# Varying an antibody Fv against aspartyl-tRNA synthetase

The target is aspartyl-tRNA synthetase from Nautiliaceae, or possibly one domain of it: MNKLPLINLKKNDVFKIVDFDDSCKNLKQRLIDLGIAKNQMGQVINKSLFGPIEIDIDGRKIAIGRGMAKKIFVKKFECPLF

The starting antibody Fv, with VH and VL each numbered sequentially: VH: QVQLVQSGAEVKKPGASVKVSCKASGYTPTYSTALWVRQAPRQGLEWMGMIYVVSGDTRYAQKFKDRVTMTRDTSTSTVYMELSSLRSEDTAVYYCARLDFDEDTGTFKAYWGQGTLVTVSS VL: DIVMTQTPLSLSVTPGQPASISCRSSESLLHSNGKNLLYWYLHKPGQPPQLLIYLASNRFSGVPDRFSGSGSGTDFTLKISRVEAEDVGVYYCMQSLKIPHTFGGGTKVEIK

Predicted complex (target, then binder):
Amino acid sequence: MNKLPLINLKKNDVFKIVDFDDSCKNLKQRLIDLGIAKNQMGQVINKSLFGPIEIDIDGRKIAIGRGMAKKIFVKKFECPLF
Amino acid sequence: QVQLVQSGAEVKKPGASVKVSCKASGYTPTYSTALWVRQAPRQGLEWMGMIYVVSGDTRYAQKFKDRVTMTRDTSTSTVYMELSSLRSEDTAVYYCARLDFDEDTGTFKAYWGQGTLVTVSS
Amino acid sequence: DIVMTQTPLSLSVTPGQPASISCRSSESLLHSNGKNLLYWYLHKPGQPPQLLIYLASNRFSGVPDRFSGSGSGTDFTLKISRVEAEDVGVYYCMQSLKIPHTFGGGTKVEIK
């Protein structure tokens, strides 16, 4: 499985959410609150050196804290052109 | 069925600007990248730049960086390329292309516009 | 800028025979993700360019299996196992490792 943490993506990367680090119960509630689930498609909109990661997911823009971004696993889709 | 339809041919004088449009029809793309390539008479293909449609972020070839602007209008599924301070060397066919993510195959699909002839003559 | 050098400049091929086109880059196209960011396009007169091969060796959707790409680093090859009349046009390699993305000078393929 070619999955990696969301924190490792760069601006403009397209991804699909495939897994979560389920060892932390706080994560489940925060995912519910943000409406984040497996199989959702998204794109990284902004990523500064420090601070939250902004993503577009199912047409919604949300900010993900870096701690949470380490626990959300995605499949990255590389653009094969251009 | 996705089609990219570019605006029509243009004739310009040196020093003018041209803005070429490229509209995607037949679907509403979600996560796409668009690019512009041109071909001058008897020349090869030349990459001009690209735009990430959702973020609006752009990347330009240094050769064009001072003269090109790429923009998009997500509500109409249209991308634009504007080239200013035109010279006779800018006479070319300008092509847009778009990469749209295909969820079914997990890959991108590529679509090309029909090309737009821009003629710059004094 | 990364310079892309194609050889030969032109090919005249008997229908049904193989063809081979070479592309050399001035820098390695191997990205840190392990993929070679090298692409092959066919540009036919009166049509927009069409992608044939992406990431050095992958056929794009709808491209016949007589087209294959190979190579790594700085040396890449496009092969057509059996040239058909519809394969006539100018073939370009292109790199996307660095901006500006750059094309090779093209290889014109004709039928004898």
């Amino acid at each position: 499985m070619n999955k990696l943490p969301l924190i490792n993506l760069k601006k403009n990367d397209v991804f699909k959410i495939v897994d979560f680090d389920d060892s932390c119960k706080n994560l489940k509630q925060r995912l519910i609150d943000l409406g984040i689930a497996k199989n959702q498609m998204g794109q990284v909109i902004n990523k500064s050196l420090f601070g939250p990661i902004e993503i577009d997911i199912d047409g919604r823009k949300i900010a993900i804290g870096r701690g949470m971004a380490k626990k959300i696993f995605v499949k990255k889709f590389e653009c094969p052109l251009f | 069925q996705v089609q990219l339809v570019q605006s029509g041919a243009e004739v310009k004088k040196p020093g003018a600007s041209v803005k070429v449009s490229c509209k995607a029809s037949g679907y509403t793309p979600t996560y796409s990248t668009a690019l512009w390539v041109r071909q001058a008479p008897r020349q090869g293909l030349e990459w001009m730049g690209m735009i990430y449609v959702v973020s609006g972020d752009t990347r330009y070839a240094q050769k064009f960086k001072d003269r090109v602007t790429m923009t998009r209008d997500t509500s109409t599924s249209t991308v634009y390329m504007e080239l200013s301070s035109l010279r006779s060397e800018d006479t070319a066919v300008y092509y847009c292309a778009r990469l749209d993510f295909d969820e079914d195959t997990g890959t991108f699909k590529a679509y090309w516009g029909q090309g737009t002839l821009v003629t710059v003559s004094s | 800028d990364i310079v892309m050098t194609q050889t030969p400049l032109s090919l005249s091929v008997t229908p049904g025979q193989p063809a081979s086109i070479s592309c050399r880059s001035s820098e390695s196209l191997l990205h840190s993700n392990g993929k070679n960011l090298l692409y092959w396009y066919l540009h036919k007169p009166g049509q927009p360019p069409q992608l044939l091969i992406y990431l050095a060796s992958n056929r794009f959707s709808g491209v016949p299996d007589r087209f294959s790409g190979s190579g790594s680093g700085t040396d890449f090859t496009l092969k057509i196992s059996r040239v058909e009349a519809e394969d006539v046009g100018v073939y370009y390699c292109m790199q996307s490792l660095k901006i500006p993305h750059t094309f090779g000078g093209g290889t014109k393929v004709e039928i004898k």

Every structure and binding outcome here comes from computation, not from experiment.

1. What happens when VH Y31L in CDR-H1 is paired with VL S96T in CDR-L3? The modelled interface deteriorates sharply, and the start is retained. VH Y31 lies against target V14, M41, G42, Q43 and D56 and hydrogen-bonds to D56, while VL S96 touches target F82. Leucine has neither the ring nor the hydroxyl, a plausible cost, but the variant cannot be placed reliably and either mutation could be responsible.

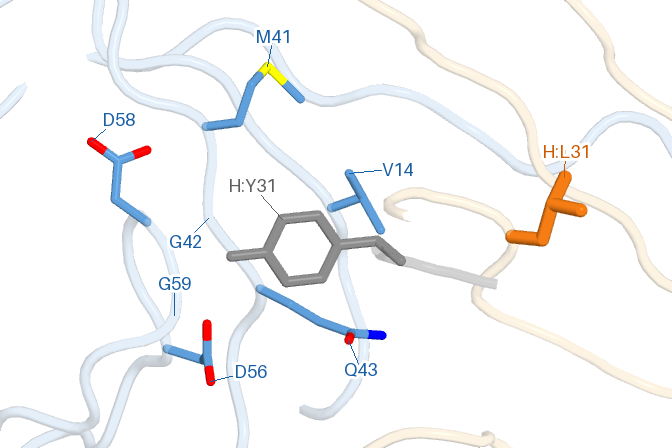
VH Y31L laid onto the earlier pose near target V14, M41, Q43 and D56, with the old side chain gray, the new one orange and target residues blue. The close-ups each come from a single predicted structure, whose polar contacts are dashed; some don't hold up in repeat predictions, and the text doesn't count them.

2. Can histidine stand in for that tyrosine, as VH Y31H? The predicted effect is negative, so the mutation is dropped. Histidine is aromatic and can form hydrogen bonds, but it may be too short to cover target V14 and M41 while reaching D56. Its own contacts remain uncertain.

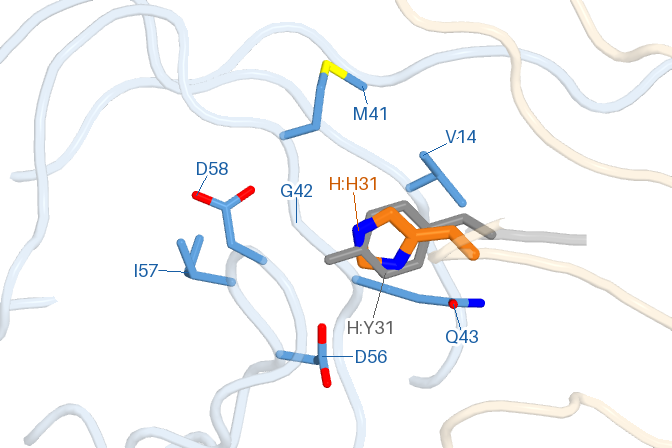
VH Y31H beside target V14, M41, Q43 and D56.

3. How do VH L35N in CDR-H1 and VH L99Y in CDR-H3 fare together? They are predicted to weaken binding and are set aside. VH L35 only grazes target F82, whereas VH L99 sits against the hydrophobic target residues C79, L81 and F82. Both replacements add polarity, but without a trustworthy pose the cause stays open.

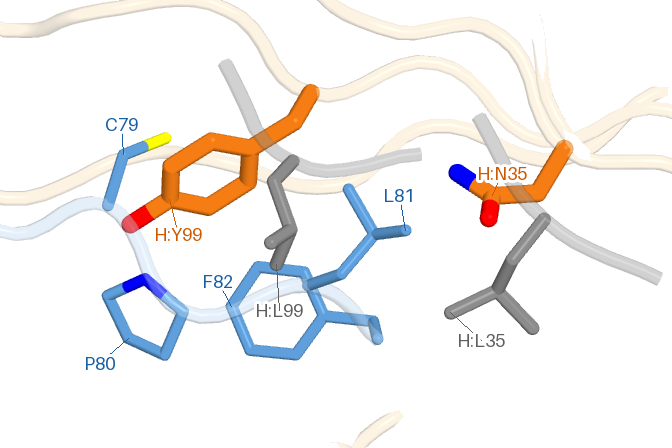
VH L99Y and VH L35N with target C79, P80, L81 and F82.

4. What does a larger ring in CDR-H3, VH F101W, do? The modelled interface comes out about the same, and phenylalanine stays. Tryptophan keeps the contact with target F77 and trades M41 for V14, E78, C79 and P80. Elsewhere, VH D57 stops packing against target K11. The gains and losses may simply cancel.

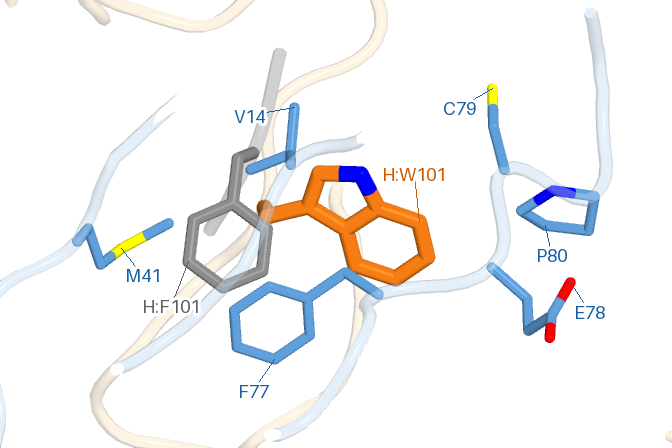
VH F101W among target V14, M41 and F77 through P80.

5. And a ring in CDR-H2, with VH V54F? The modelled interface deteriorates, so valine remains. That compact side chain rests against target I45 and D56, both in strands. Phenylalanine may be too bulky for this surface, though no dependable pose shows it.

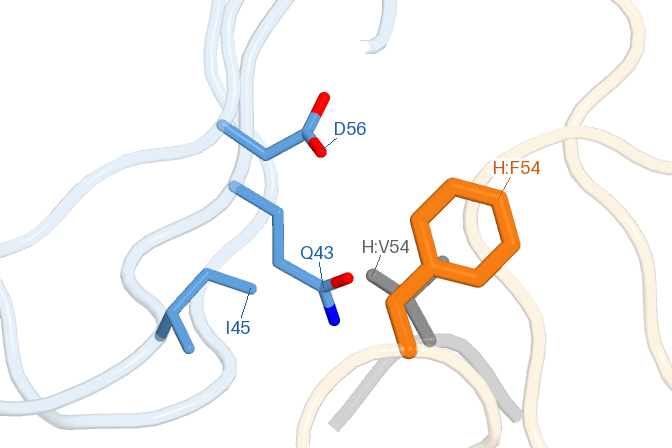
VH V54F next to target Q43, I45 and D56.

6. What follows from VH Y52E, also in CDR-H2? Binding is predicted to weaken, and the mutation is discarded. The tyrosine leans on target N12, and a flexible, charged glutamate probably makes a poor substitute for its flat face. How this variant sits on the target is unclear.

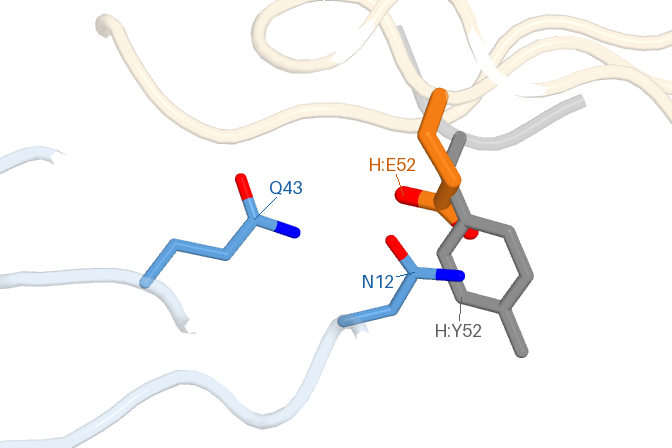
VH Y52E near target N12 and Q43.

7. What if VH Y31F is combined with VH L99Y? The predicted effect is neutral, leaving the start as the best design so far. VH F31 still covers target V14, M41, G42 and Q43, but with no hydroxyl it loses its hold on D56. VH Y99 touches target C79 and L81, though not F82. One mutation could be masking the effect of the other.

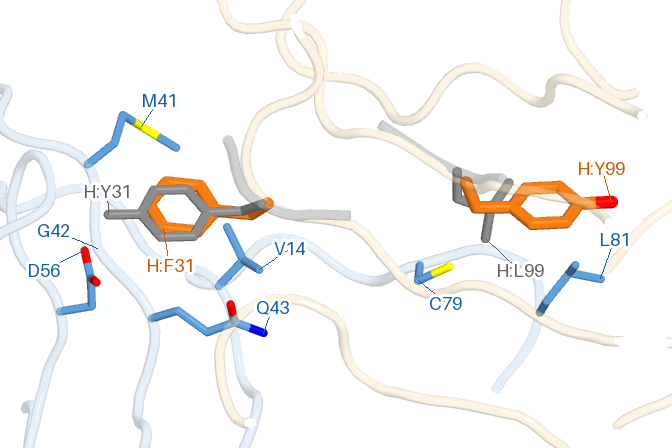
VH Y31F and VH L99Y with target V14, M41, D56, C79 and L81.

8. How does the design respond to VH T30R in CDR-H1 plus VH F108W in CDR-H3? The modelled interface improves greatly, and both are carried forward. VH T30 has no lasting target contact, but arginine forms a salt bridge with target D56 and lies along D58 and G59, while VH Y31 gives up its packing against D56. VH W108 keeps phenylalanine's contacts with target E78, C79 and P80, adds V14, and hydrogen-bonds to the E78 backbone, as an indole can and a phenyl ring cannot. Either mutation, or both, could supply the gain.

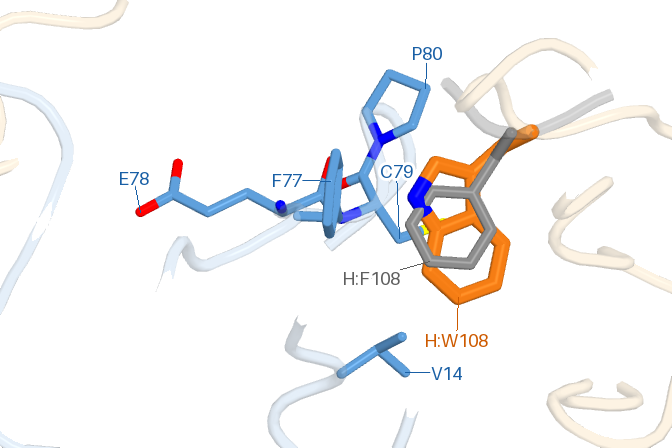
VH F108W beside target V14 and F77 through P80.

9. What does VH L99Y do on its own? It is predicted to strengthen binding and joins the best design so far. Tyrosine meets the same target residues as leucine, C79, L81 and F82, so the contacts alone do not explain the gain, though the ring may fill the space more snugly. In hindsight, its partners may have hidden a benefit in rounds 3 and 7, or the benefit may depend on the round 8 mutations.

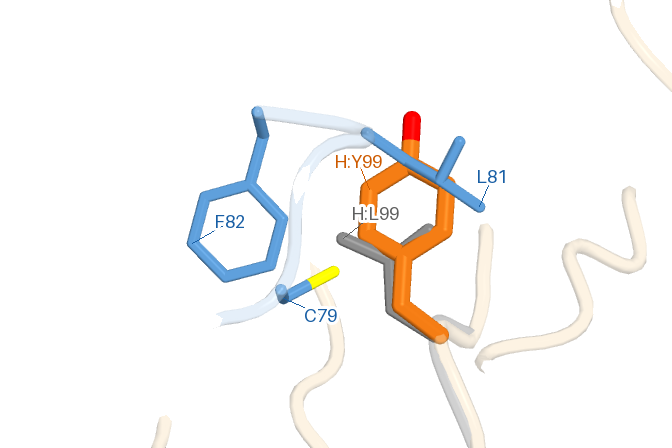
VH L99Y against target C79, L81 and F82.

10. What comes of two smaller side chains in CDR-H3, VH F101S and VH W108L? The predicted effect is strongly negative, and neither is kept. Serine loses the ring's contacts with target V14, M41 and F77 and merely brushes E78, C79 and P80. Leucine retains only target P80 and L81, forfeiting tryptophan's wider coverage and its hydrogen bonds to the F77 and E78 backbone. VH R30, VL Y39 and VL L51 also lose packing, although VH Y31 regains some. Large aromatic surfaces appear to matter here, but their separate shares are unknown.

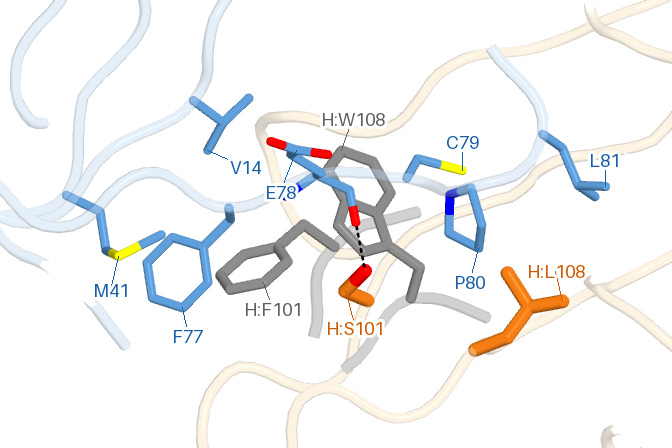
VH W108L and VH F101S with target V14, M41 and F77 through L81.

11. Does adding a methyl group in CDR-H3, through VH G106A, matter? Predicted binding is essentially unchanged, so glycine stays. Both residues only skim target F77, and a new contact between VL H101 and target F82 brings no evident advantage.

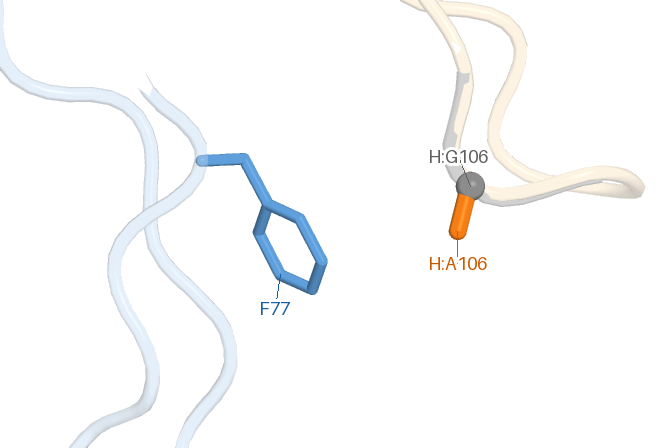
VH G106A near target F77.

12. What about VH G106E, together with VL F60Y in CDR-L2? The modelled interface improves, making this the best design so far. Glutamate lies against target F77 and forms salt bridges with K16 and K75, which alanine has no charge to attract. VL Y60 touches target L81 just as phenylalanine does. Charge pairing is an appealing explanation, but neither mutation is tested alone.

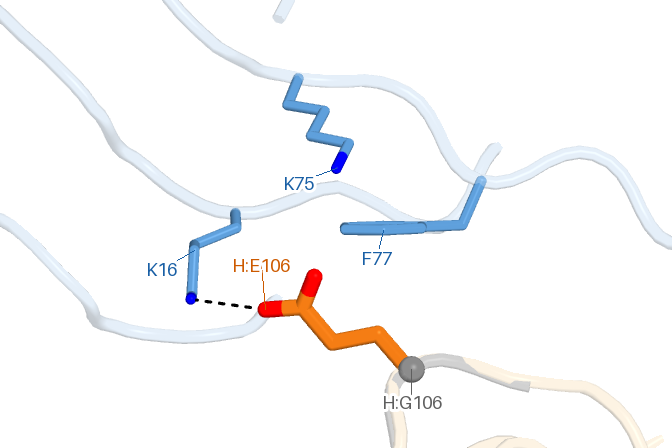
VH G106E with target K16, K75 and F77.

13. How does VH Y31F fare alongside VH V53I in CDR-H2? The pair is predicted to weaken binding and is left out. By now VH Y31 hydrogen-bonds to the target backbone at M41, D56 and D58, and to the D56 side chain. Phenylalanine preserves the packing but none of these bonds, and nearby contacts shift. Neither residue at VH position 53 steadily touches the target, which suggests, without proving, that the missing hydroxyl matters.

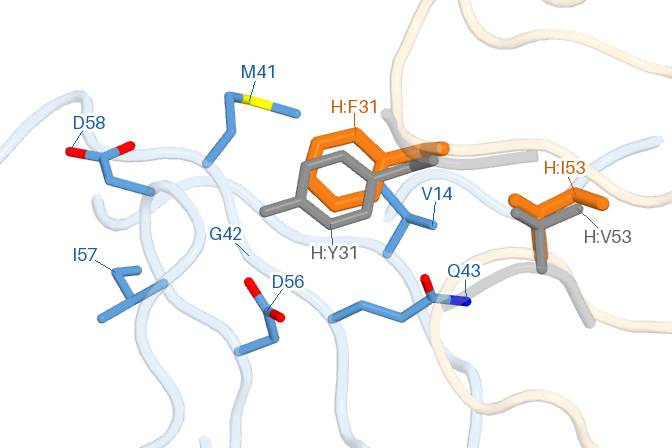
VH Y31F and VH V53I with target V14, M41, D56 and D58.

14. What is the effect of VL N33R in CDR-L1 with VL S96I in CDR-L3? The modelled interface deteriorates, and both are dropped. Asparagine hardly reaches target E78. Arginine forms a salt bridge there, but also approaches the positive target K76, where repulsion may offset the attraction. Isoleucine keeps serine's contact with target F82, while VL Y39 shifts its packing from F82 to P80 and VH R30 loses target G59. Either mutation could contribute.

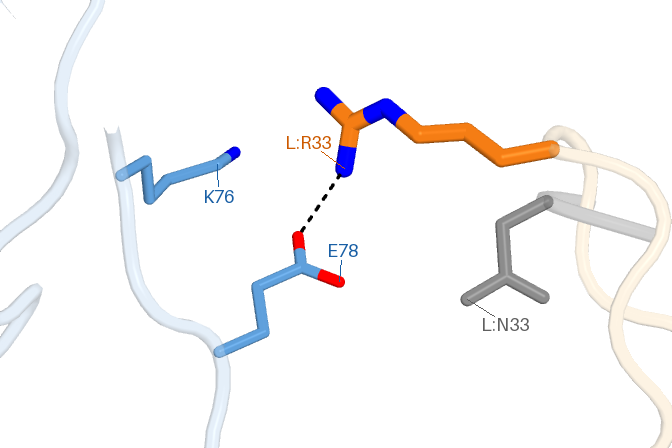
VL N33R near target K76 and E78.

15. What happens when VH Y31F comes with VL L97F in CDR-L3? The predicted effect is negative, so the best design so far stands. VL position 97 makes no consistent target contact with either side chain. The hydrogen bonds of VH Y31 vanish again, as do the contacts of VH R30 with target G59 and VH F101 with target V14. A new hydrogen bond from VH R30 to the target M41 backbone apparently cannot compensate.

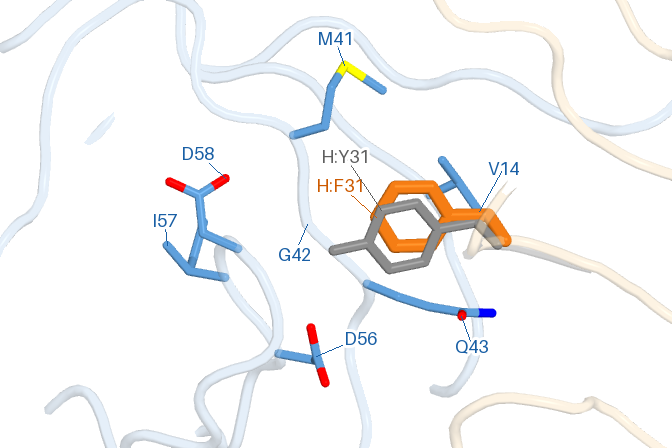
VH Y31F beside target M41, Q43, D56 and D58.

16. And when VH Y31F is paired with VH V54I in CDR-H2? Predicted binding weakens, and the pair is not adopted. Isoleucine touches target D56 as valine does. VH F31 lacks the tyrosine's hydrogen bonds, while VH R30 moves its salt bridge from target D56 to D58 and loses its packing against D58 and G59. VH Y31F is never tested alone, but its declines with different partners suggest that the hydroxyl helps. In round 7, VH L99Y may have offset its loss.

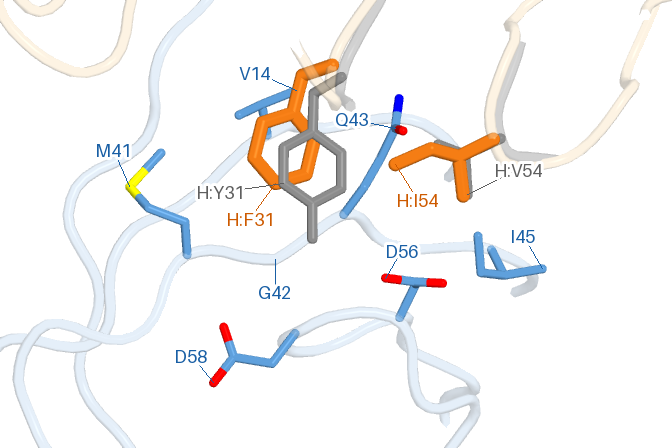
VH Y31F and VH V54I with target M41, Q43, I45, D56 and D58.

The best design overall is the one from round 12, carrying VH T30R, VH L99Y, VH G106E, VH F108W and VL F60Y. Its interface is modelled with confidence, and it is predicted to bind far better than the start.

Its sequence: VH: QVQLVQSGAEVKKPGASVKVSCKASGYTPRYSTALWVRQAPRQGLEWMGMIYVVSGDTRYAQKFKDRVTMTRDTSTSTVYMELSSLRSEDTAVYYCARYDFDEDTETWKAYWGQGTLVTVSS VL: DIVMTQTPLSLSVTPGQPASISCRSSESLLHSNGKNLLYWYLHKPGQPPQLLIYLASNRYSGVPDRFSGSGSGTDFTLKISRVEAEDVGVYYCMQSLKIPHTFGGGTKVEIK

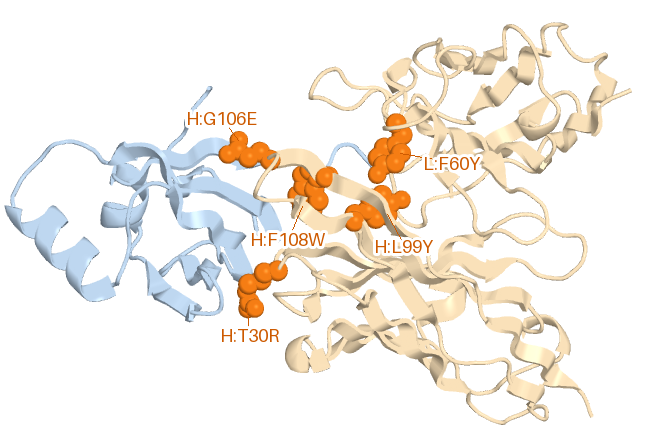
The final complex, with the target pale blue, the binder pale orange and side chains that differ from the start as orange spheres.

Against this target, the predictions favor aromatic side chains over the largely hydrophobic stretch from target F77 to F82 and the neighboring V14 and M41. VH Y99, VH F101 and VH W108 cover this surface, supported by VL Y39, VL Y54 and VL Y60. Rings that also hydrogen-bond seem especially well suited: VH W108 engages the target backbone at F77 and E78, and VH Y31 does so at M41, D56 and D58.

The favored designs also match the target's charges, with VH R30 at target D56, VH E106 at target K16 and K75, and VH D57 at target K11, although none of these pairings is tested in isolation.

The predictions argue against replacing VH Y31, shrinking VH F101 and VH W108 together, exchanging VH Y52 for glutamate, or putting a bulky ring in place of VH V54. More tentatively, they discourage a positive charge at VL position 33, where reaching target E78 also brings it close to target K76.